Student: The target is a carboxymuconolactone decarboxylase-like domain-containing protein from Clonostachys.

Target sequence: MSDDKLTTGARLALEFFGAEPLQKIGADARDDLPNSIGREYIAEVCFSSYDRPGLEFRERLMINIAMLVALNRAPELRLHIWAGLKNGLTEEQICEIIRHTMIYCGVPAGRDALRIASDIFHERKQAAEKSSGKERL

Starting minibinder: DLTEEEQELIEELIDAAKSDESSSKELAKLFDKAFKKIHKQYKSTKKAFEILAAIGYLFEEVLEKRRKES

Computed backbone of the complex, before any changes:
């Protein structure tokens, strides 16, 4: 039971976030109790649940982004916006999700989320320009 | 960092990923087999995530090559 959930969750977390965000979580995190709990729960508890049918990653990301705007959890929101772009959400769709949350969560939370999205879009554009310049030239 | 057995499992996963004959379910089984062995050996979530990310980079490289060949 637990070994299967940990393994399934680890694979799904990798598919959901991609290697680089997962590396940053692992590489930046100390080998101590708080970070070990975080890594364990990401795989065994959180992402093992994504093995359930009914919602694709893209749909789950729309829900996650909306909830994270409401919860005002900037570090986690950054990860899920990045994952949203990886999993087929466009910049326009991400902005529309955030705009929609403002109706219920208020302008300050939404404005903070839009600033985070702007930062991610810029970072992704810069990363793409570096890869394109090296690979295409 | 990896044992010879662990390297062989990762190589098997990468070879299967390069093959057009392997399904997503078959790749997931191979991934799970390799991950379980590595996690059980290290008993460290940090090390497990480090290896997980490394496997992810290799897997993404293979998938990128497949897309360019299409």
């Amino acid at each position: 039971m637990s070994d299967d959930k940990l393994t399934t969750g680890a694979r799904l977390a990798l598919e959901f976030f991609g290697a680089e965000p997962l590396q940053k979580i692992g590489a930046d995190a100390r080998d101590d109790l708080p970070n070990s709990i975080g890594r364990e729960y990401i795989a065994e508890v959180c992402f093992s649940s994504y093995d359930r049918p009914g919602l694709e990653f893209r749909e789950r990301l729309m829900i996650n982004i909306a909830m994270l705007v409401a919860l005002n959890r900037a570090p986690e929101l950054r990860l899920h916006i990045w994952a949203g772009l990886k999993n087929g959400l466009t910049e326009e769709q991400i902005c529309e999700i955030i705009r929609h949350t403002m109706i219920y969560c208020g302008v300050p939370a939404g404005r903070d989320a839009l600033r985070i999205a702007s930062d991610i879009f810029h970072e992704r554009k810069q990363a793409a320009e570096k890869s394109s310049g090296k690979e295409r030239l | 960092d990896l044992t010879e057995e662990e390297q062989e499992l990762i190589e098997e996963l990468i070879d299967a990923a390069k093959s057009d004959e392997s399904s997503s379910k078959e790749l997931a089984k191979l991934f799970d087999k390799a991950f379980k062995k590595i996690h059980k050996q290290y008993k460290s979530t940090k090390k497990a995530f480090e290896i997980l990310a490394a496997i992810g980079y290799l897997f993404e490289e293979v998938l990128e090559k497949r897309r360019k060949e299409s």

Tutor: Every structure and outcome here is computed, and none has been checked by experiment.

Student: The first mutant of the binder is A28V/K46A/F49L. On the target, A28 touches R11, F49 lies against L22, G26 and R39, and K46 touches D31 and R39 while hydrogen-bonding to the A29 backbone. What happens?

Tutor: Predicted affinity falls, so the starting design remains our reference. The mutant has no reliable placement on the target. Losing the lysine's reach or the aromatic ring could matter, but the three swaps can't be separated.

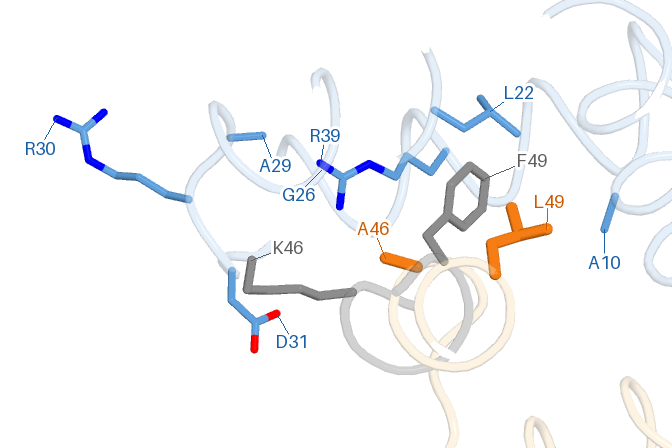
K46A and F49L near target L22, G26, A29, D31 and R39, with old side chains gray, new ones orange and target residues blue. Throughout, dashed lines are the polar contacts of just the one model drawn; the text follows the consensus of the predictions, so the two can differ.

Student: What about F31L/F35Y/Y57D? F31 rests on the target's R11, F35 on its L6, T7 and A10, and Y57 on its A19, E20 and Q23.

Tutor: Predicted affinity drops sharply, and the binding arrangement is uncertain. Possibly the added hydroxyl at 35 suits its largely nonpolar surroundings poorly, or the target's E20 repels the new aspartate.

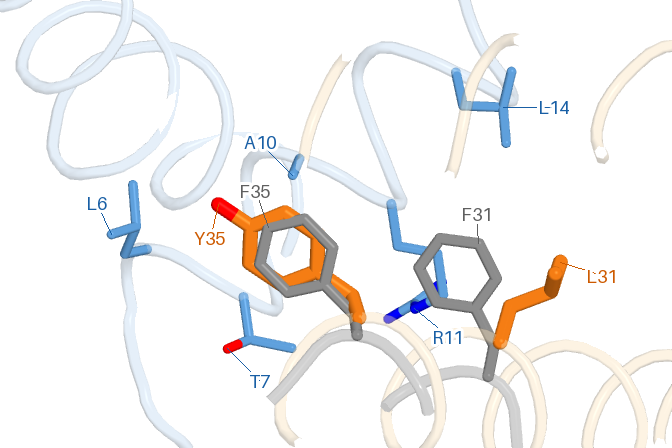
F35Y and F31L beside target L6, T7, A10, R11 and L14.

Student: E60, in the binder's third helix, hydrogen-bonds to the backbone of target A19. How does E60D fare?

Tutor: Predicted affinity holds about steady, and the reference keeps E60. The shorter aspartate only grazes the target's A19, which suggests that the hydrogen bond is dispensable, at least while the side chain stays acidic.

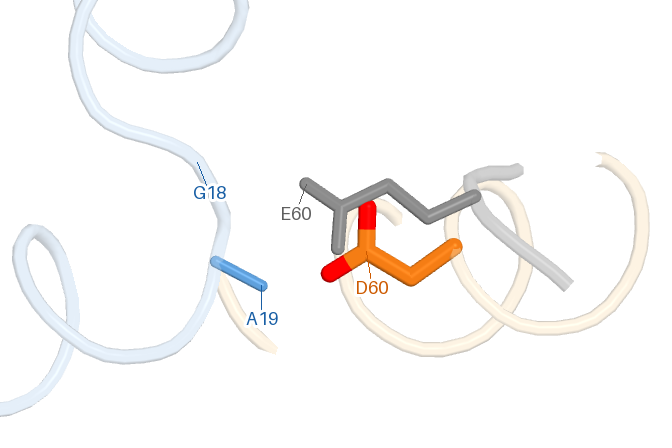
E60D beside target G18 and A19.

Student: And E60K, replacing that same backbone-binding glutamate?

Tutor: This brings a large fall in predicted affinity, with no trustworthy pose. The target's A19 begins a helix, where exposed backbone NH groups generally favor negative charge. That could explain why aspartate is tolerated and lysine is not.

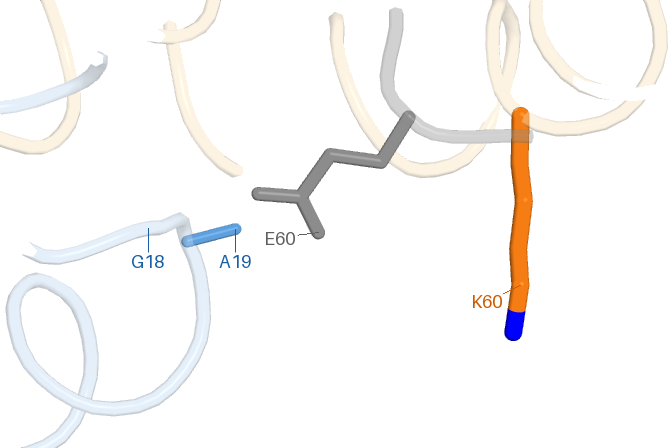
E60K overlaid on the reference pose, near target G18 and A19.

Student: Y57 lies across the target's A19, E20 and Q23. What does Y57R do?

Tutor: Predicted affinity rises, and this mutant becomes the reference. R57 hydrogen-bonds to target Q23. Elsewhere, the binder's T45 gains a hydrogen bond to target E40, while some packing against target L6, L22 and R39 is lost. A long, positive hydrogen-bond donor probably suits this polar patch with its acidic residue better than a ring does.

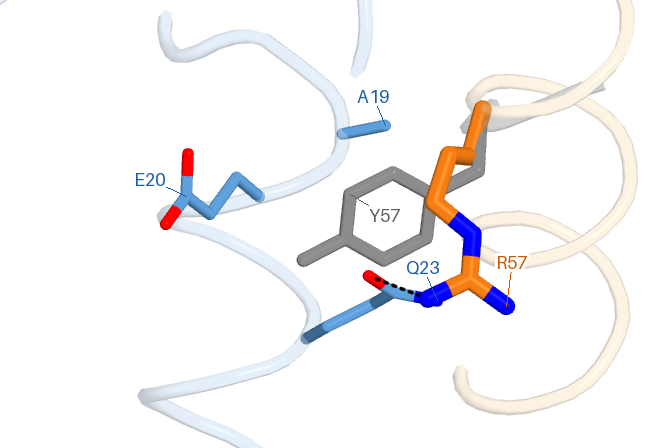
Y57R with target A19, E20 and Q23.

Student: Next is F31S/K36F/A53M. In the reference, F31 touches target R11 and L14, K36 forms a salt bridge with target D4 and touches T7, and A53 sits against target L22 and Q23.

Tutor: Predicted affinity falls steeply, and no dependable complex emerges. The mutant gives up a ring at 31 and a charge at 36 while putting a long side chain at 53. Any of these might be responsible.

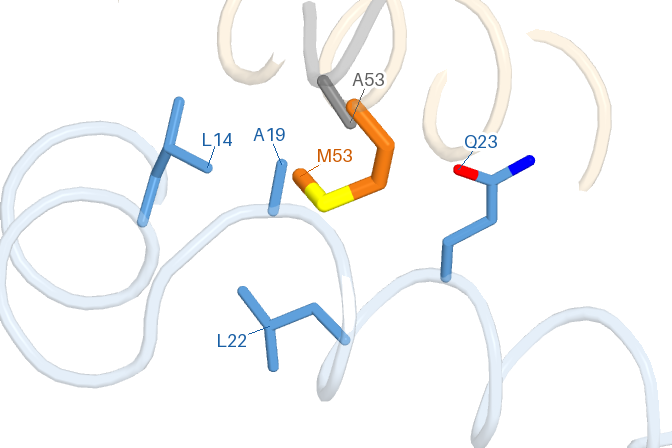
A53M among target L14, A19, L22 and Q23.

Student: How about F31M/K36Y/K46M? F31 and K36 have the contacts just described, and K46 hydrogen-bonds to the target backbone at G26 and A29 while touching D31 and R39.

Tutor: The predicted loss of affinity is large, and the pose is unresolved. Methionine is about as long as lysine but cannot donate those hydrogen bonds. That is one plausible cause, though the other two swaps may contribute.

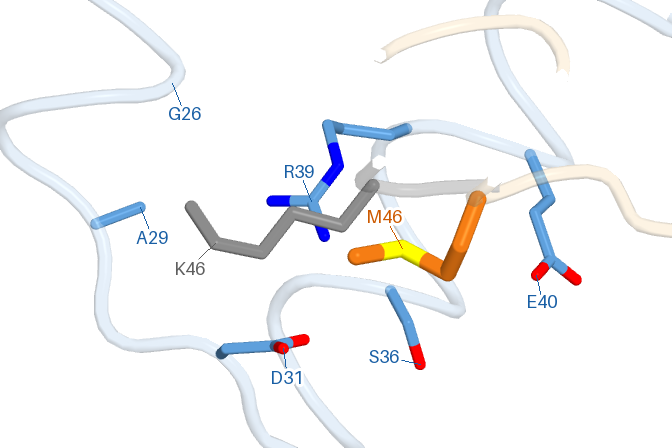
K46M near target G26, A29, D31, S36, R39 and E40.

Student: L13, in the binder's first helix, makes no lasting contact with the target. What happens with L13A?

Tutor: Predicted affinity plunges. The alanine doesn't engage the target either, and the only new contact is between the binder's R57 and target A19, so the contacts don't explain it. The leucine may help hold the binder's own helices together.

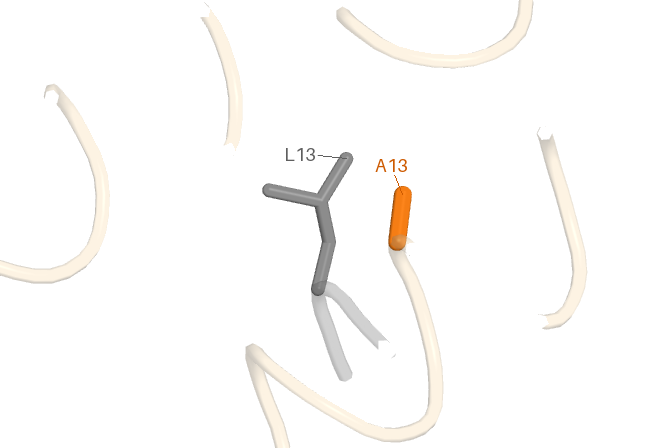
L13A with the reference binder overlaid on the mutant's pose, and no target residue near enough to draw.

Student: In A28H/F31M/D32S, all three original residues touch target R11. D32 forms a salt bridge with it and also touches target T7, and F31 reaches target L14. What is the result?

Tutor: Predicted affinity goes down. H28 still touches target R11 and hydrogen-bonds to target E15, but M31 keeps only the L14 contact and S32 hardly reaches T7 or R11. The salt bridge from the binder's K36 to target D4 also disappears. The new hydrogen bond apparently can't make up for these losses.

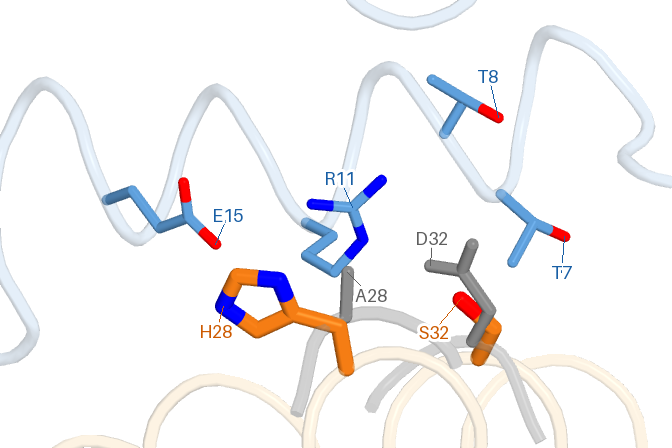
D32S and A28H near target T7, T8, R11 and E15.

Student: And E4P/A53I/V62A? The binder's E4 and V62 have no consistent target contacts, while A53 touches target L22 and Q23.

Tutor: The result is a fall in predicted affinity. I53 adds contact with target A19, and the binder's S44 gains a hydrogen bond to target D31. Its K46 trades a backbone bond at target G26 for one at A27, and its T45 loses the bond to target E40. Isoleucine may be too bulky, but a helical proline or a smaller residue at 62 could instead disturb the binder's fold.

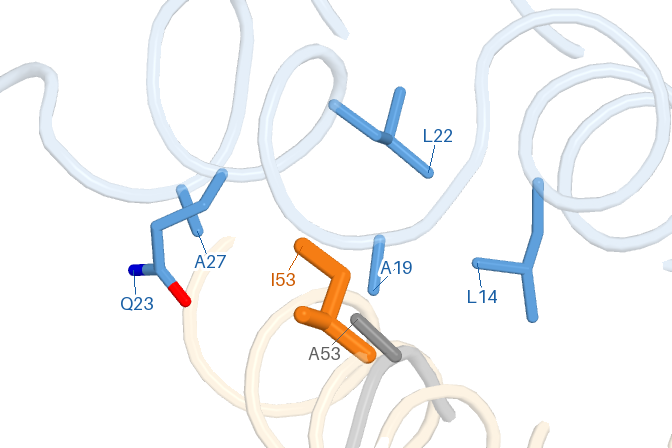
A53I among target L14, A19, L22, Q23 and A27.

Student: Consider K36L/K46N/F49Y. K36 pairs with target D4, K46 bonds to the target backbone at G26 and A29, and F49 touches target A10, L22 and R39.

Tutor: Predicted affinity is far lower, without a convincing pose. Two positive charges vanish near target aspartates, and a hydroxyl is added at a largely nonpolar contact. Each could be costly, but none is isolated.

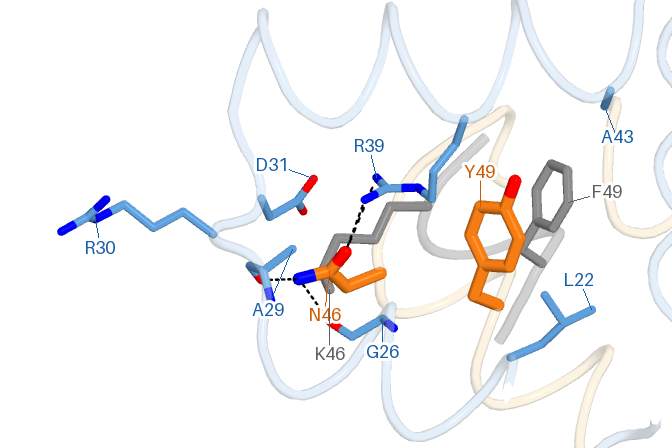
K46N and F49Y near target L22, G26, A29, D31, R39 and A43.

Student: What about A53E alone, at the alanine that meets target L22 and Q23?

Tutor: There is a steep drop in predicted affinity, and the binder finds no clear position. Glutamate probably pays heavily for burying its charge against the target's leucine.

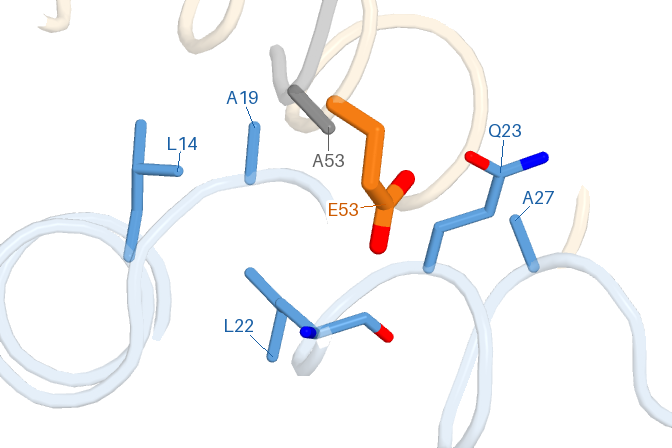
A53E among target L14, A19, L22, Q23 and A27.

Student: T45, at the start of the binder's third helix, hydrogen-bonds to target R39 and E40. How does T45D do?

Tutor: Predicted affinity falls a long way, and the complex cannot be placed with confidence. Aspartate might seem a good partner for the target's R39, but it lacks threonine's hydroxyl donor and would probably be repelled by the neighboring E40.

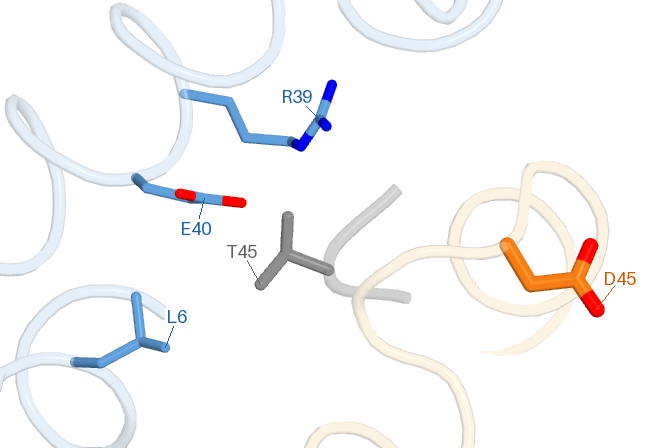
T45D overlaid on the reference pose, near target L6, R39 and E40.

Student: Now K18R/H39R/A53V. The binder's K18 has no regular target contact, its H39 just brushes target L6, and A53 touches target L22 and Q23.

Tutor: Predicted affinity rises sharply, making this the new reference, with Y57R retained. The binder's R39 forms a salt bridge with target D4, packs against L6 and hydrogen-bonds to T7, while the binder's K36 lets go of D4 and T7. V53 adds contact with target A19, and R18 still has no steady partner. The binder's S44 and T45 also gain hydrogen bonds to target D31 and S36, respectively. Arginine's reach and valine's compact nonpolar shape are both plausible reasons, but neither can take the credit alone.

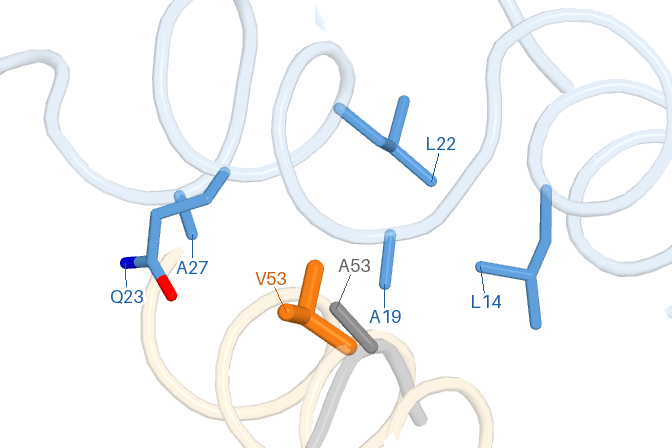
A53V among target L14, A19, L22, Q23 and A27.

Student: What of D32M/K36Q/F49Q? D32 pairs with target R11 and touches T7, K36 now only skims target D4 and T7, and F49 lies against target L22, G26, A27 and R39.

Tutor: Predicted affinity sinks far below the reference, and no pose is reliable. Losing the acid at 32 or the ring at 49 seems a likelier cause than losing the faint contacts at 36, though the swaps come together.

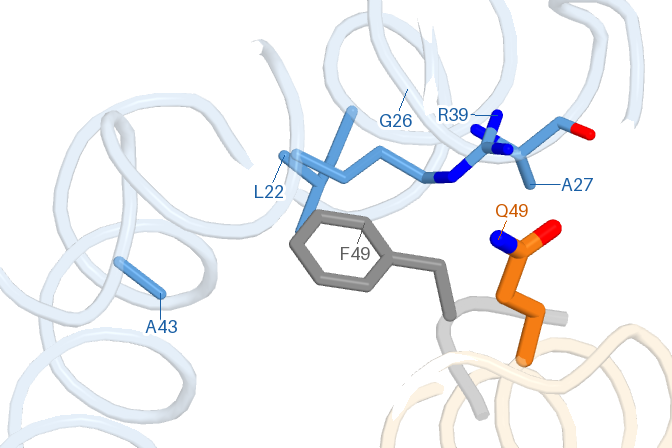
F49Q overlaid on the reference pose, near target L22, G26, A27, R39 and A43.

Student: T45 now hydrogen-bonds to target S36 and R39, and packs against that arginine. What happens with T45S?

Tutor: Predicted affinity declines. S45 keeps a hydrogen bond to target R39 but turns from S36 to E40. The binder's K46 loses its backbone bonds to target A27 and D28, and its F49 loses contact with A27. Threonine's methyl group may help seat this end of the helix, which a hydroxyl alone seems to do less well.

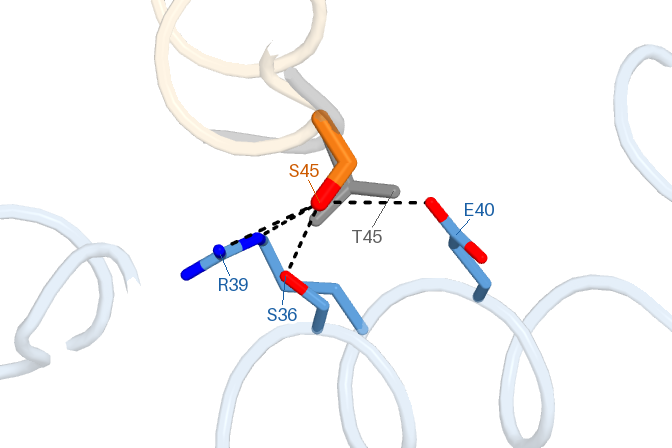
T45S with target S36, R39 and E40.

Student: And K36R, at the lysine that scarcely reaches target D4 and T7?

Tutor: Predicted affinity is essentially unchanged, so K36 stays. R36 does form a salt bridge with target D4. The binder's R39 already pairs with that aspartate in the reference, so another partner may add little.

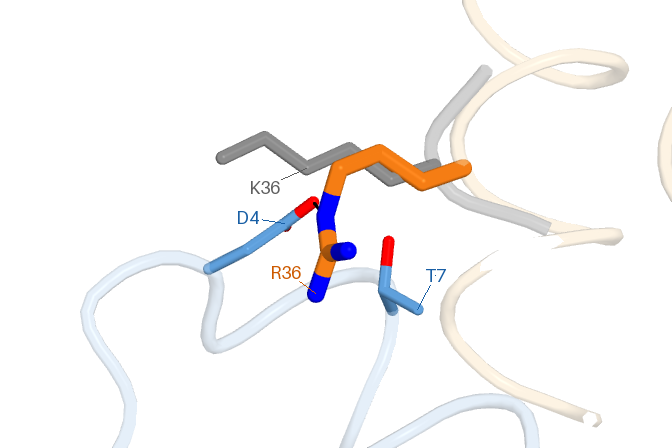
K36R near target D4 and T7.

Student: K46 hydrogen-bonds to the target backbone at A27, D28 and A29, and touches target D31 and R39. What does K46E do?

Tutor: Predicted affinity falls. E46 loses the backbone bonds and puts its negative charge close to target D31. The binder's T45 shifts from target S36 to E40, and its F49 from target A27 to A10. The loop's carbonyls and aspartate probably favor a positive donor, and glutamate offers neither property.

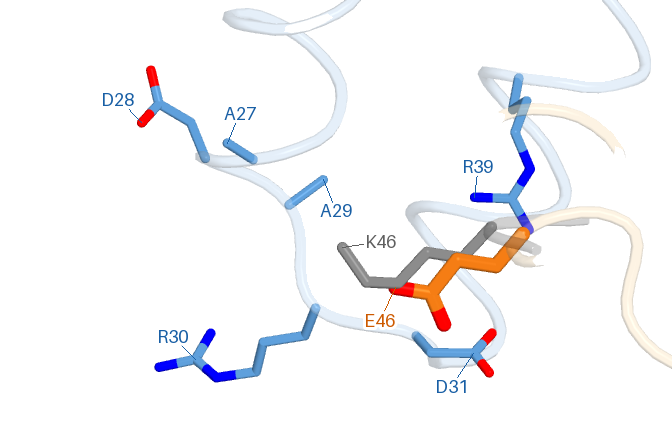
K46E near target A27, D28, A29, R30, D31 and R39.

Student: Which design comes out best overall?

Tutor: The one carrying K18R/H39R/A53V/Y57R. Its predicted affinity is far above the starting design's, and its interface is modelled with confidence.

Final sequence: DLTEEEQELIEELIDAARSDESSSKELAKLFDKAFKKIRKQYKSTKKAFEILVAIGRLFEEVLEKRRKES

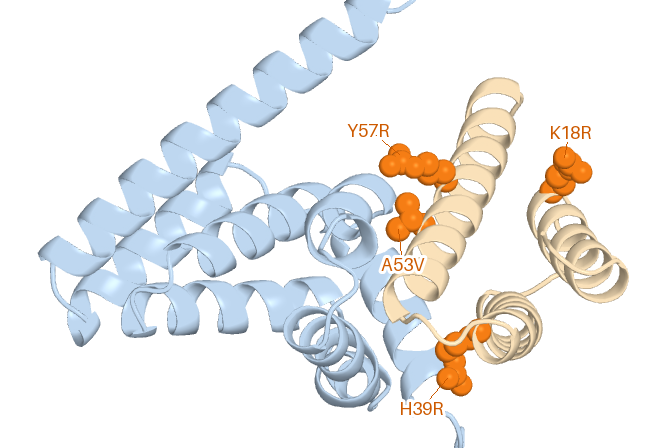
The whole final complex, with the target pale blue, the binder pale orange and the side chains that differ from the start as orange spheres.

Student: So what does this target want from a binder?

Tutor: The predictions favor nonpolar packing bordered by well-matched charges, carried mainly by the binder's second and third helices. The binder's F31, F35, F49, L52 and V53 cover a target surface built around A10, L14, A19 and L22. A compact nonpolar residue appears to suit 53. The phenylalanines seem worth keeping, although they change only alongside other swaps, and L52 is never varied.

Around that patch, the favored design has an acid at 32 for target R11 and an arginine at 39 for target D4, L6 and T7. It has threonine at 45 for target S36 and R39, and lysine at 46 for the target backbone from A27 to A29. Arginine at 57 bonds to target Q23 and, in the final model, pairs with E20. Either acid serves at 60, beside target A19, and either lysine or arginine at 36.

The predictions argue against an acid at binder positions 45, 46 or 53, lysine at 60, and trimming T45 to serine. They also disfavor shrinking L13 to alanine, even though that leucine has no steady contact with the target.